# Refining a helical minibinder against a C-type lectin domain-containing protein

The starting design is a three-helix minibinder of 91 residues, modelled against a C-type lectin domain-containing protein from Characoidei fish.

Target sequence: MVRVTEMSLLFVLFMASLASEVTEVDFSAVIEDTIQLDLSTFVKEQTDKKVTAAQPCLPACPFGWVKFDGRCFNYFSQAVDWATAEALCLNEGANLVSIHNRYEHQLVKAVIRAHDPIENPTWLGLNNCQKRDSWFWSDGTKYDYSKWNRGEPNHSNNECCVHVNWGDQKDWNDVLCNHAYPFVCVKRPA

Starting design: MKEKVEEVLEVIQKIKEKDEENGGELTKEELKEFISELEEKIFEFEIVKKEEGLEENEDVKEFLDRAKFVLALLHVMLTAHFLQEAAENNQ

The predicted pose of the binder on its target:
């Protein structure tokens, strides 16, 4: 297995040699975009406020889990059906992953790629098995973000569970819940 | 707030420079140090954001999201180092 930094560099170079498109998160571009974000209209000459910079023992994610915005993410390679995947996440004190913005979506894809460079289809915690057009995250969080492949969800009566990394776009697709896929869990630190 | 923005950007700039020096690779030790530094500055930024009532400012939200995403990518890189070590030990 190659290191993540080696994977990122090799992958970018490989994709550039095959096509004009890069499908992997570009670390350098993210950094440059962050540096260039101009807050000057907002951060004008205001009096500095004293900040007590106490660095408490912040809750940490367990070894192997990636921390982002107060949540911990981890990939599990066992290919199992959706309900089994959720039960395995529960055994870890977690749920199948919920995704609430573009950064969480990209993070989940990066976590998957660190374990599986091919980016095979992987379970998310999303389903509409209770009612068509009513989407629920298994962790009970609000359905406030989506990244469906074009033409999805296709509303097949039997396809009510959701995985990521489907098709050419490698985005979300609804599928039969009894199919077996690896999965991503999410939890808050203890 | 201006000071805290500059402090976060300073750490991110250091990360960029070290990554470029290393040819696109950060060591485990560098990753651990940058994670600690960036976590600290993000934490301080969040405190000032709340004190100044800026939780709903879209530019502040976007900046903070980008900084947190950089931090998460450092964790992914660190995870990949550990996965590589595990694979080598199981050969």
């Amino acid at each position: 297995m190659v290191r993540v930094t080696e994977m990122s560099l090799l992958f970018v170079l490989f994709m550039a040699s095959l096509a004009s498109e890069v499908t992997e998160v570009d670390f350098s571009a993210v950094i440059e975009d962050t540096i260039q974000l101009d807050l000057s209209t907002f951060v004008k000459e205001q009096t500095d406020k004293k900040v007590t910079a106490a660095q408490p023992c912040l809750p940490a994610c367990p070894f192997g889990w990636v921390k982002f915005d107060g949540r911990c993410f981890n990939y599990f390679s066992q290919a199992v059906d959706w309900a089994t995947a959720e039960a395995l996440c529960l055994n870890e004190g977690a749920n199948l992953v919920s995704i609430h913005n573009r950064y969480e979506h990209q993070l989940v894809k990066a976590v998957i790629r660190a374990h599986d460079p091919i980016e095979n289809p992987t379970w998310l915690g999303l389903n509409n098995c209770q009612k068509r057009d009513s989407w629920f995250w298994s962790d009970g969080t609000k359905y406030d973000y989506s990244k469906w492949n074009r033409g999805e969800p296709n509303h097949s009566n039997n396809e009510c569970c959701v995985h990521v990394n489907w098709g050419d776009q490698k985005d979300w697709n609804d599928v039969l819940c009894n199919h077996a896929y690896p999965f991503v869990c999410v939890k808050r630190p203890a | 707030m201006k000071e805290k923005v500059e402090e976060v950007l300073e750490v991110i700039q250091k990360i960029k420079e070290k990554d470029e020096e290393n040819g696109g690779e950060l060591t485990k030790e560098e990753l651990k140090e940058f994670i600690s530094e960036l976590e600290e500055k993000i934490f301080e930024f969040e405190i000032v954001k709340k004190e100044e009532g800026l939780e709903e400012n879209e530019d502040v939200k976007e900046f903070l999201d980008r900084a947190k995403f950089v931090l998460a990518l450092l964790h992914v890189m660190l995870t990949a180092h550990f996965l590589q070590e595990a694979a080598e030990n199981n050969q």

Binder helix 3 makes most of the contacts, lying across the target's V66–F68 strand and the helix bearing R102, Y103 and L107. Helices 1 and 3 both meet the target stretch from F27 to F42, while helix 2 reaches target V51, P56 and L58.

All structures and binding outcomes here come from computer prediction, not experiment. Each design makes one substitution in the incumbent, the best design so far, and is compared with it.

## Along helix 3

T79V changes a binder threonine that only grazes target G64, V66 and H115. It is predicted to strengthen binding greatly and becomes the incumbent. V79 packs against target G64, while elsewhere binder D59 gains contact with target F42 and binder R66 loses its packing on target Y103. Valine has nearly the shape of threonine, with a methyl in place of the hydroxyl, so it probably avoids the cost of sheltering a polar group.

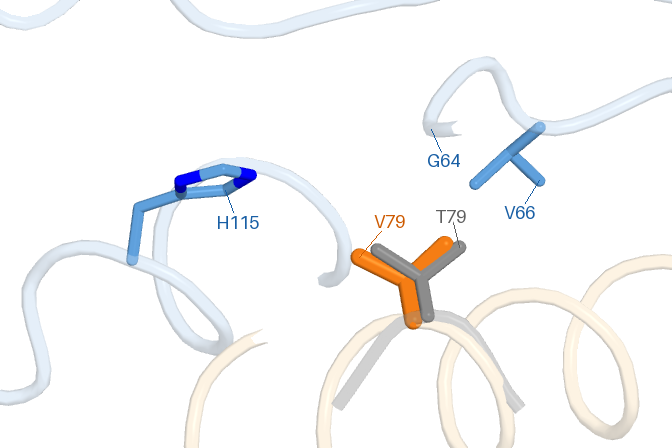
T79V beside target G64, V66 and H115, with the old side chain in gray, the new one in orange and target residues in blue. Dashes in these pictures mark polar contacts in a single prediction; the discussion ignores those that don't recur across predictions.

F63T removes a binder ring that rests on target T34, L37 and L39. Predicted binding is about the same, and the incumbent stays. T63 has no consistent target contact and the binder adopts a different pose, so this tie says little about the ring's value in the original arrangement.

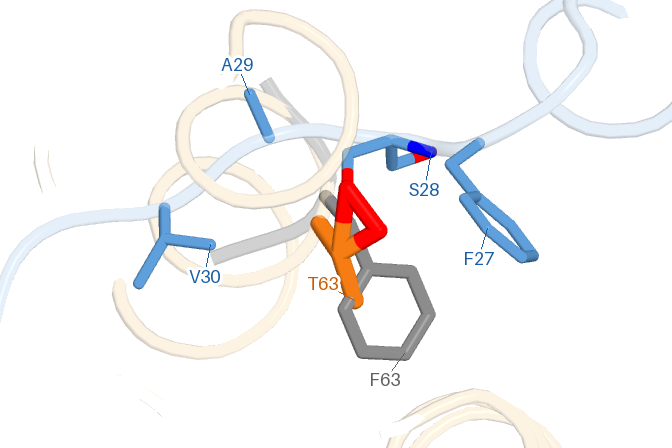
F63T near target F27, S28, A29 and V30, with the earlier binder superimposed on the new pose.

Binder R66 hydrogen bonds to the backbone of target D33, packs against D33 and T34, and lies near the like charge of target R102. R66M brings no clear predicted change and is set aside. Methionine packs on target Y103, but the pose shifts and helix 1 loses contacts, including the salt bridge from binder K16 to target E32. New packing and relief from repulsion may offset the losses.

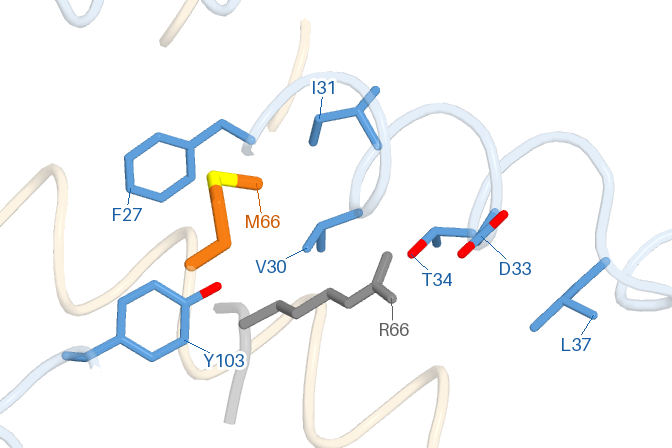
R66M among target V30, D33, T34 and Y103.

F82N replaces a binder phenylalanine that packs against target F63. The result is a predicted gain, and this design takes over as incumbent. N82 hardly reaches F63, but in the shifted pose binder E62 and R66 both pack on target Y103. R66 also hydrogen bonds to that tyrosine, while giving up its packing on target D33. Removing the bulky ring may let the helix settle better farther along.

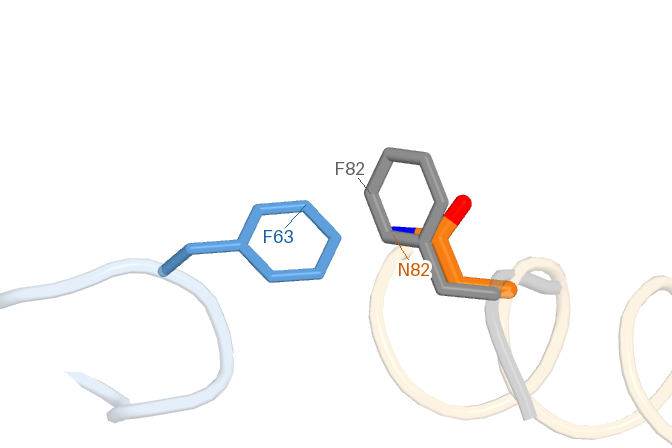
F82N next to target F63.

Binder A72 sits against target F68 and L107. A72P is predicted to weaken binding severely and is rejected. No reliable pose emerges, so there are no new contacts to interpret. Proline lacks the backbone NH needed for helical hydrogen bonding and probably distorts helix 3 where it meets the target.

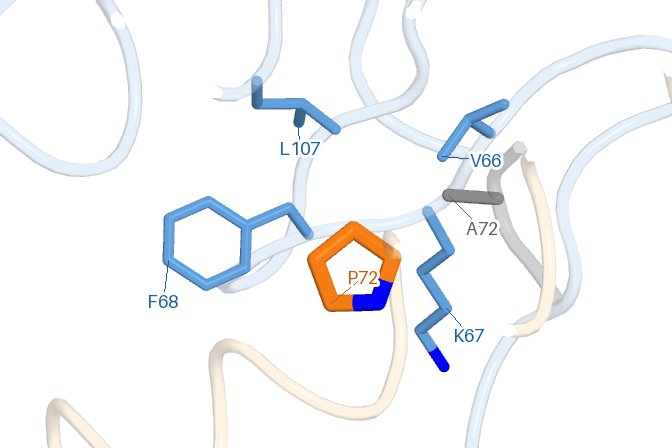
A72P with target V66, K67, F68 and L107.

E62V replaces a binder glutamate that forms a salt bridge with target R102 and both hydrogen bonds to and packs on target Y103. A large predicted loss leaves the incumbent in place. V62 makes no lasting target contact, and binder D65 and R66 also lose hold of Y103. The glutamate appears to anchor a polar network that a short, uncharged side chain cannot support.

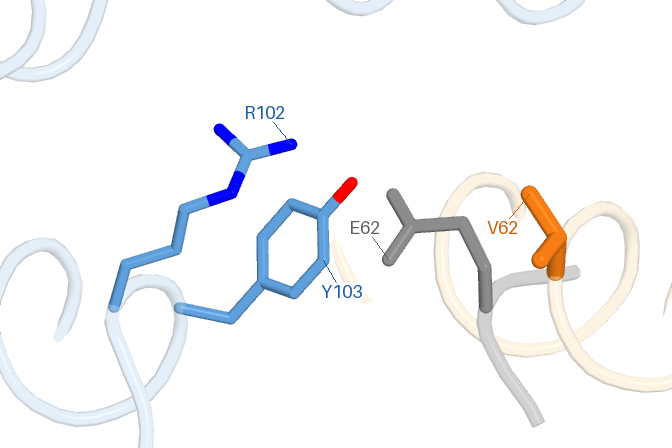
E62V facing target R102 and Y103.

Binder V76 packs against target V66 and A110, and V76I lengthens it by one carbon. Binding is predicted to weaken sharply, so valine stays. The design has no dependable pose. Both side chains are hydrophobic and branch near the backbone, which suggests that the site simply lacks room for the larger one.

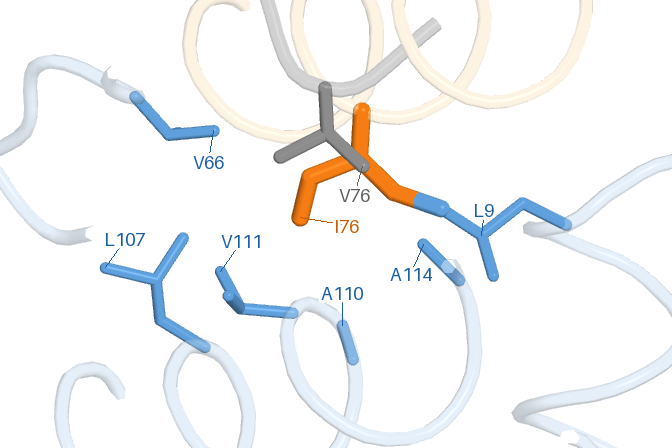
V76I among target V66, L107, A110, V111 and A114.

## Helix 2 and the amino terminus

E44I changes a binder glutamate that lies against target V51. Predicted binding is essentially unchanged, and the incumbent remains. I44 packs on the same valine, while a shift in pose adds contacts from binder R66 to target D33 and from binder F69 to target V25. The glutamate's carbon stem may already supply the packing this spot can use.

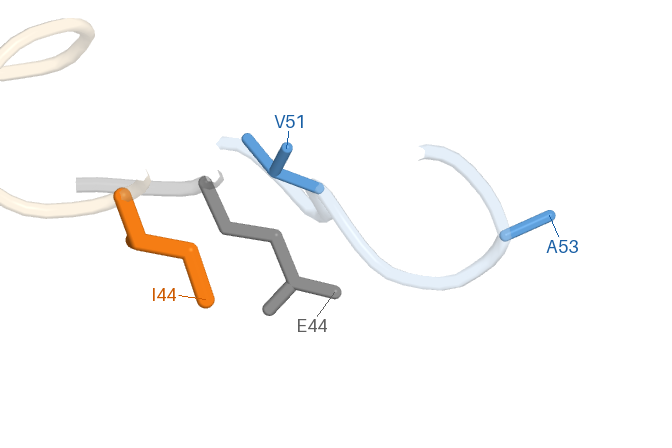
E44I beside target V51 and A53.

Binder M1, in the terminal loop, only brushes target F42. M1Y gives a predicted loss and is not kept. The tyrosine does pack on F42, and the shifted pose brings binder L73 against target L13. These added contacts do not explain the loss.

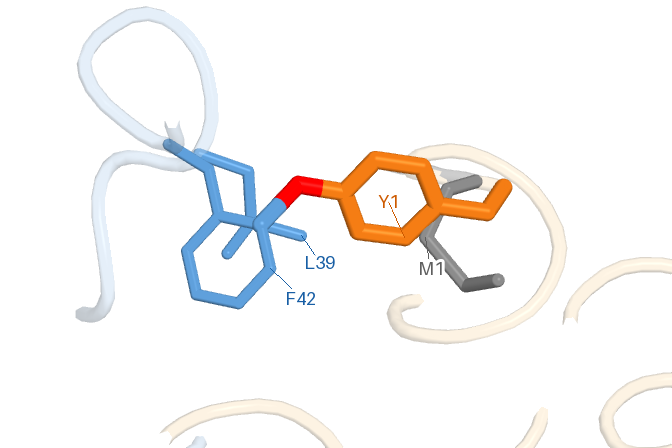
M1Y near target L39 and F42, with the earlier binder superimposed on the new pose.

## Helix 3 and the target's strand

Binder D65 packs on target Y103 and lies close to the negatively charged target D69. D65M is predicted to strengthen binding and becomes the incumbent. With a shift in pose, M65 packs against target F68, D69 and Y103. The likely benefit is twofold: the repulsion between carboxylates disappears, and a flexible nonpolar chain fits against the aromatic rings.

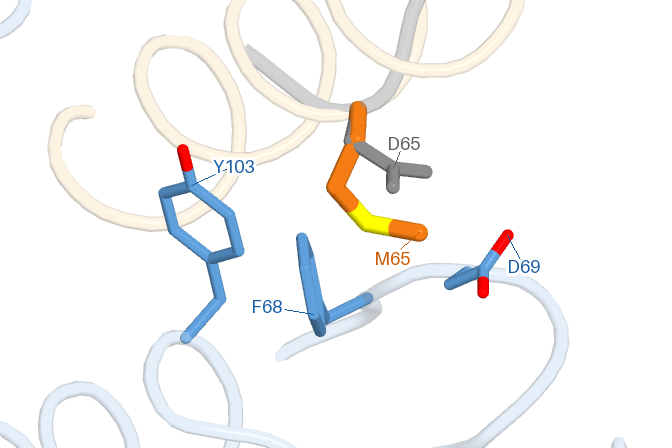
D65M with target F68, D69 and Y103.

V60P alters a binder valine, near the start of helix 3, that makes only glancing contact with target F42. There is neither a clear predicted gain nor a loss, so it is not adopted. The pose shifts and P60 packs on F42. Proline is generally easier to accommodate in a helix's first turn, which may explain the contrast with A72P.

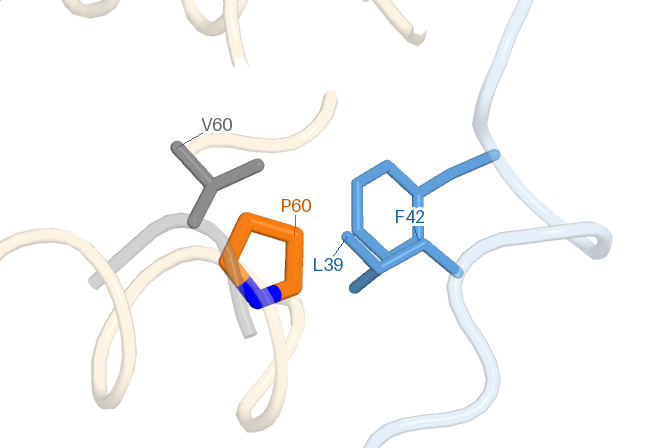
V60P beside target L39 and F42.

Binder H75 has only marginal contact with target V66 in the incumbent. H75Q yields a predicted gain and is carried forward. The pose adjusts, and Q75 packs on target V66 and K67 while hydrogen bonding to the K67 backbone. Glutamine's flexible arm probably positions its amide to meet the strand more readily than histidine's ring can.

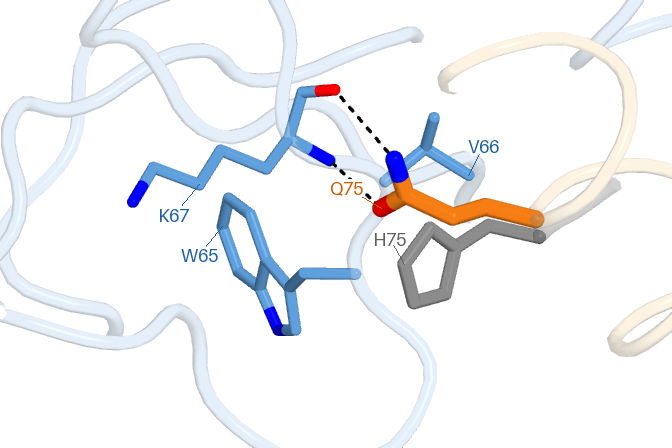
H75Q alongside target W65, V66 and K67.

Binder F69 is surrounded by target V25, V30, F68, Y103, Q106 and L107. F69K is predicted to weaken binding drastically and is discarded. The binder takes a different pose, in which K69 has no stable target contact. This largely hydrophobic pocket probably needs the ring to fill it and offers little compensation for burying a charge.

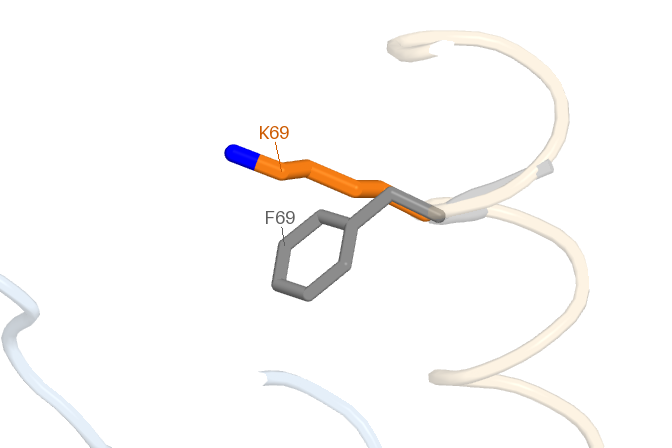
F69K, with the earlier binder superimposed on the new pose.

## Helix 2 and the target's loops

E52M replaces a binder glutamate that hydrogen bonds to target Q46. Predicted binding stays level, and the incumbent holds. M52 packs on target V43 in a shifted pose. Packing is gained elsewhere, including binder M77 on target F11, but the bridge from binder K16 to target E32 and the contact of binder V79 with target H115 are lost. These changes may roughly cancel.

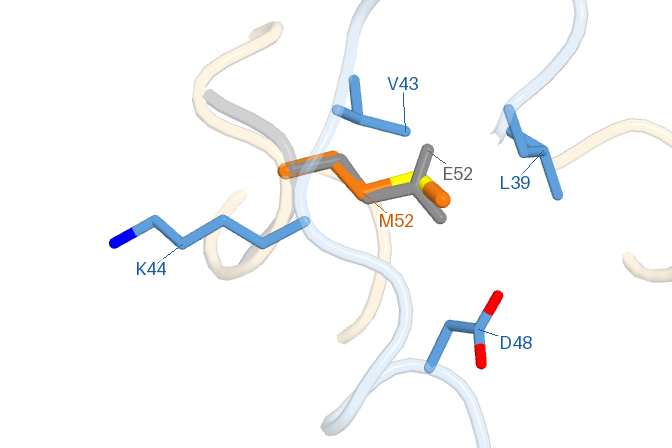
E52M near target L39, V43, K44 and D48, with the earlier binder superimposed on the new pose.

Binder F43 lies on target P56 and L58, and F43Y adds a hydroxyl to its ring. This makes little difference to predicted binding and is not retained. Y43 packs on target Q55 and L58, and binder N57 picks up target F42. Either aromatic ring seems adequate against this loop.

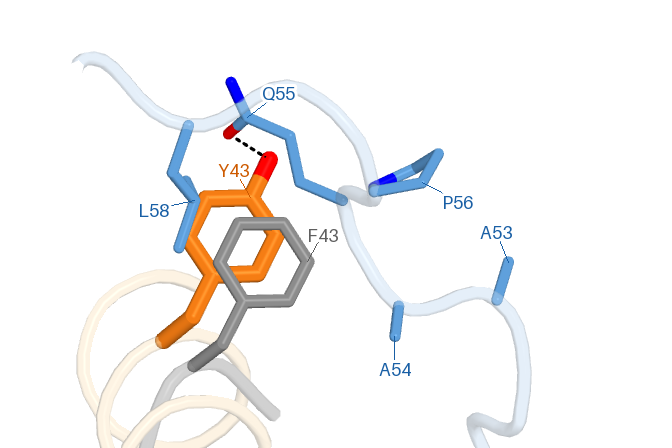
F43Y with target Q55, P56 and L58.

## Helix 3 near target A114 and F27

A80V enlarges a binder alanine that scarcely meets target A114. The prediction is a tie, so the incumbent stands. V80 packs on A114, while binder E39 and N57 gain contact with target L58 and F42, respectively. There seems to be more room here than at binder position 76, but little reward for filling it.

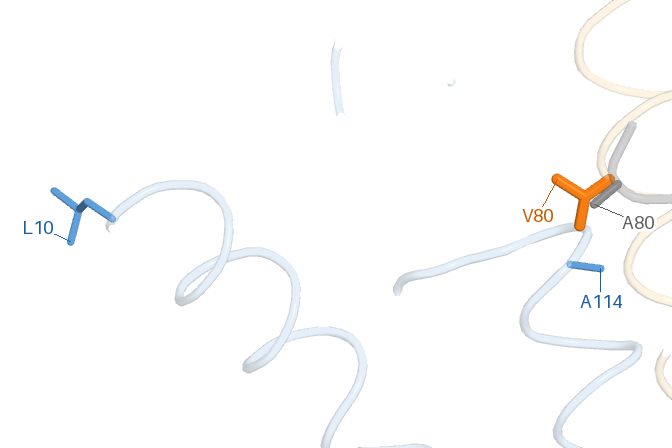
A80V beside target L10 and A114.

Binder M77 rests on target F27. With M77K, predicted binding holds steady, and methionine is kept. K77 still packs on F27, and binder F43 adds a contact with target A53. Lysine can probably lay its carbon chain on the ring while leaving its charge in water, an option that position 69 seems to lack.

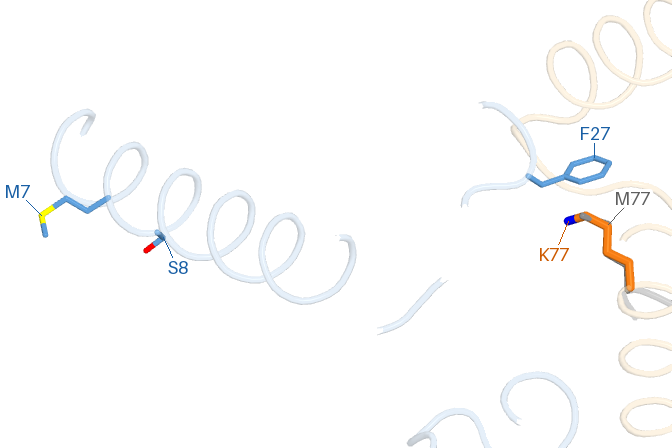
M77K near target M7, S8 and F27.

L74I changes the branching of a binder leucine that also packs on target F27. No appreciable change is predicted, and the incumbent stays. I74 has no persistent target contact, suggesting that other binder residues around F27 make this one dispensable.

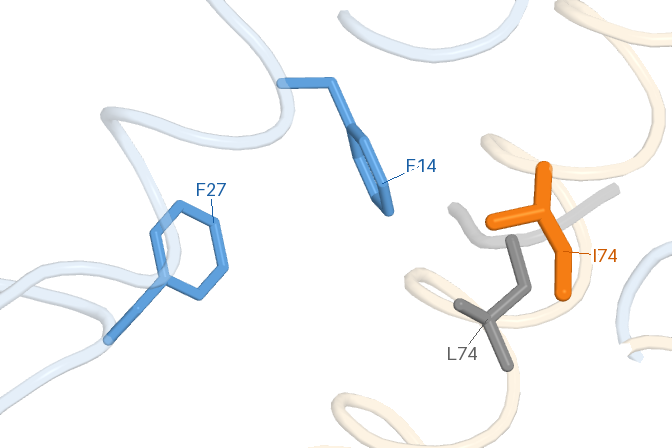
L74I with target F14 and F27.

## The resulting interface

The best design combines T79V, F82N, D65M and H75Q, all on helix 3. Its modelled interface is confident, and it is predicted to bind far more strongly than the starting design.

Final design: MKEKVEEVLEVIQKIKEKDEENGGELTKEELKEFISELEEKIFEFEIVKKEEGLEENEDVKEFLMRAKFVLALLQVMLVAHNLQEAAENNQ

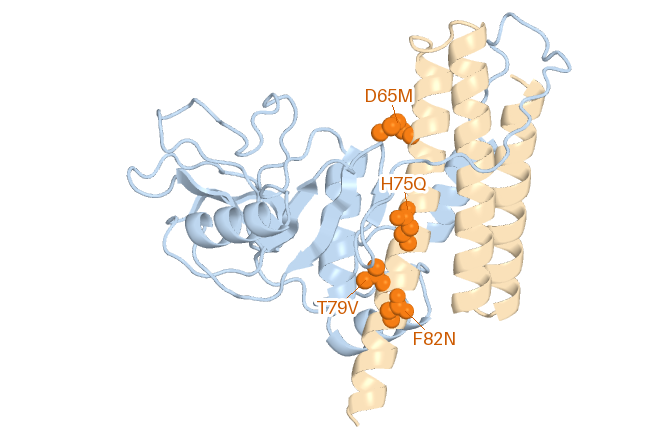
The final complex, with the target in pale blue, the binder in pale orange and side chains that differ from the start as orange spheres.

## What this target wants

The predictions favor an unbroken helix 3 with a closely fitted hydrophobic core. That means an aromatic ring at binder position 69 for the pocket around target Y103 and L107, alanine at 72, and valine at 76 against target V66 and A110.

Around that core, they favor glutamate at binder position 62 for target R102 and Y103, a flexible nonpolar chain at 65 beside target F68 and D69, and glutamine at 75 for the target K67 backbone. Farther along, small nonpolar valine suits 79, and asparagine does better than a bulky ring at 82.

They argue against a charge at binder position 69, proline in the middle of helix 3, extra bulk at 76, removal of the carboxylate at 62, an acid at 65 and tyrosine at position 1. The substitutions tried on helix 2 and at 74, 77 and 80 make little predicted difference. An added contact is therefore not enough in itself: the predicted gains come where a change appears to relieve a mismatch in charge, polarity or shape.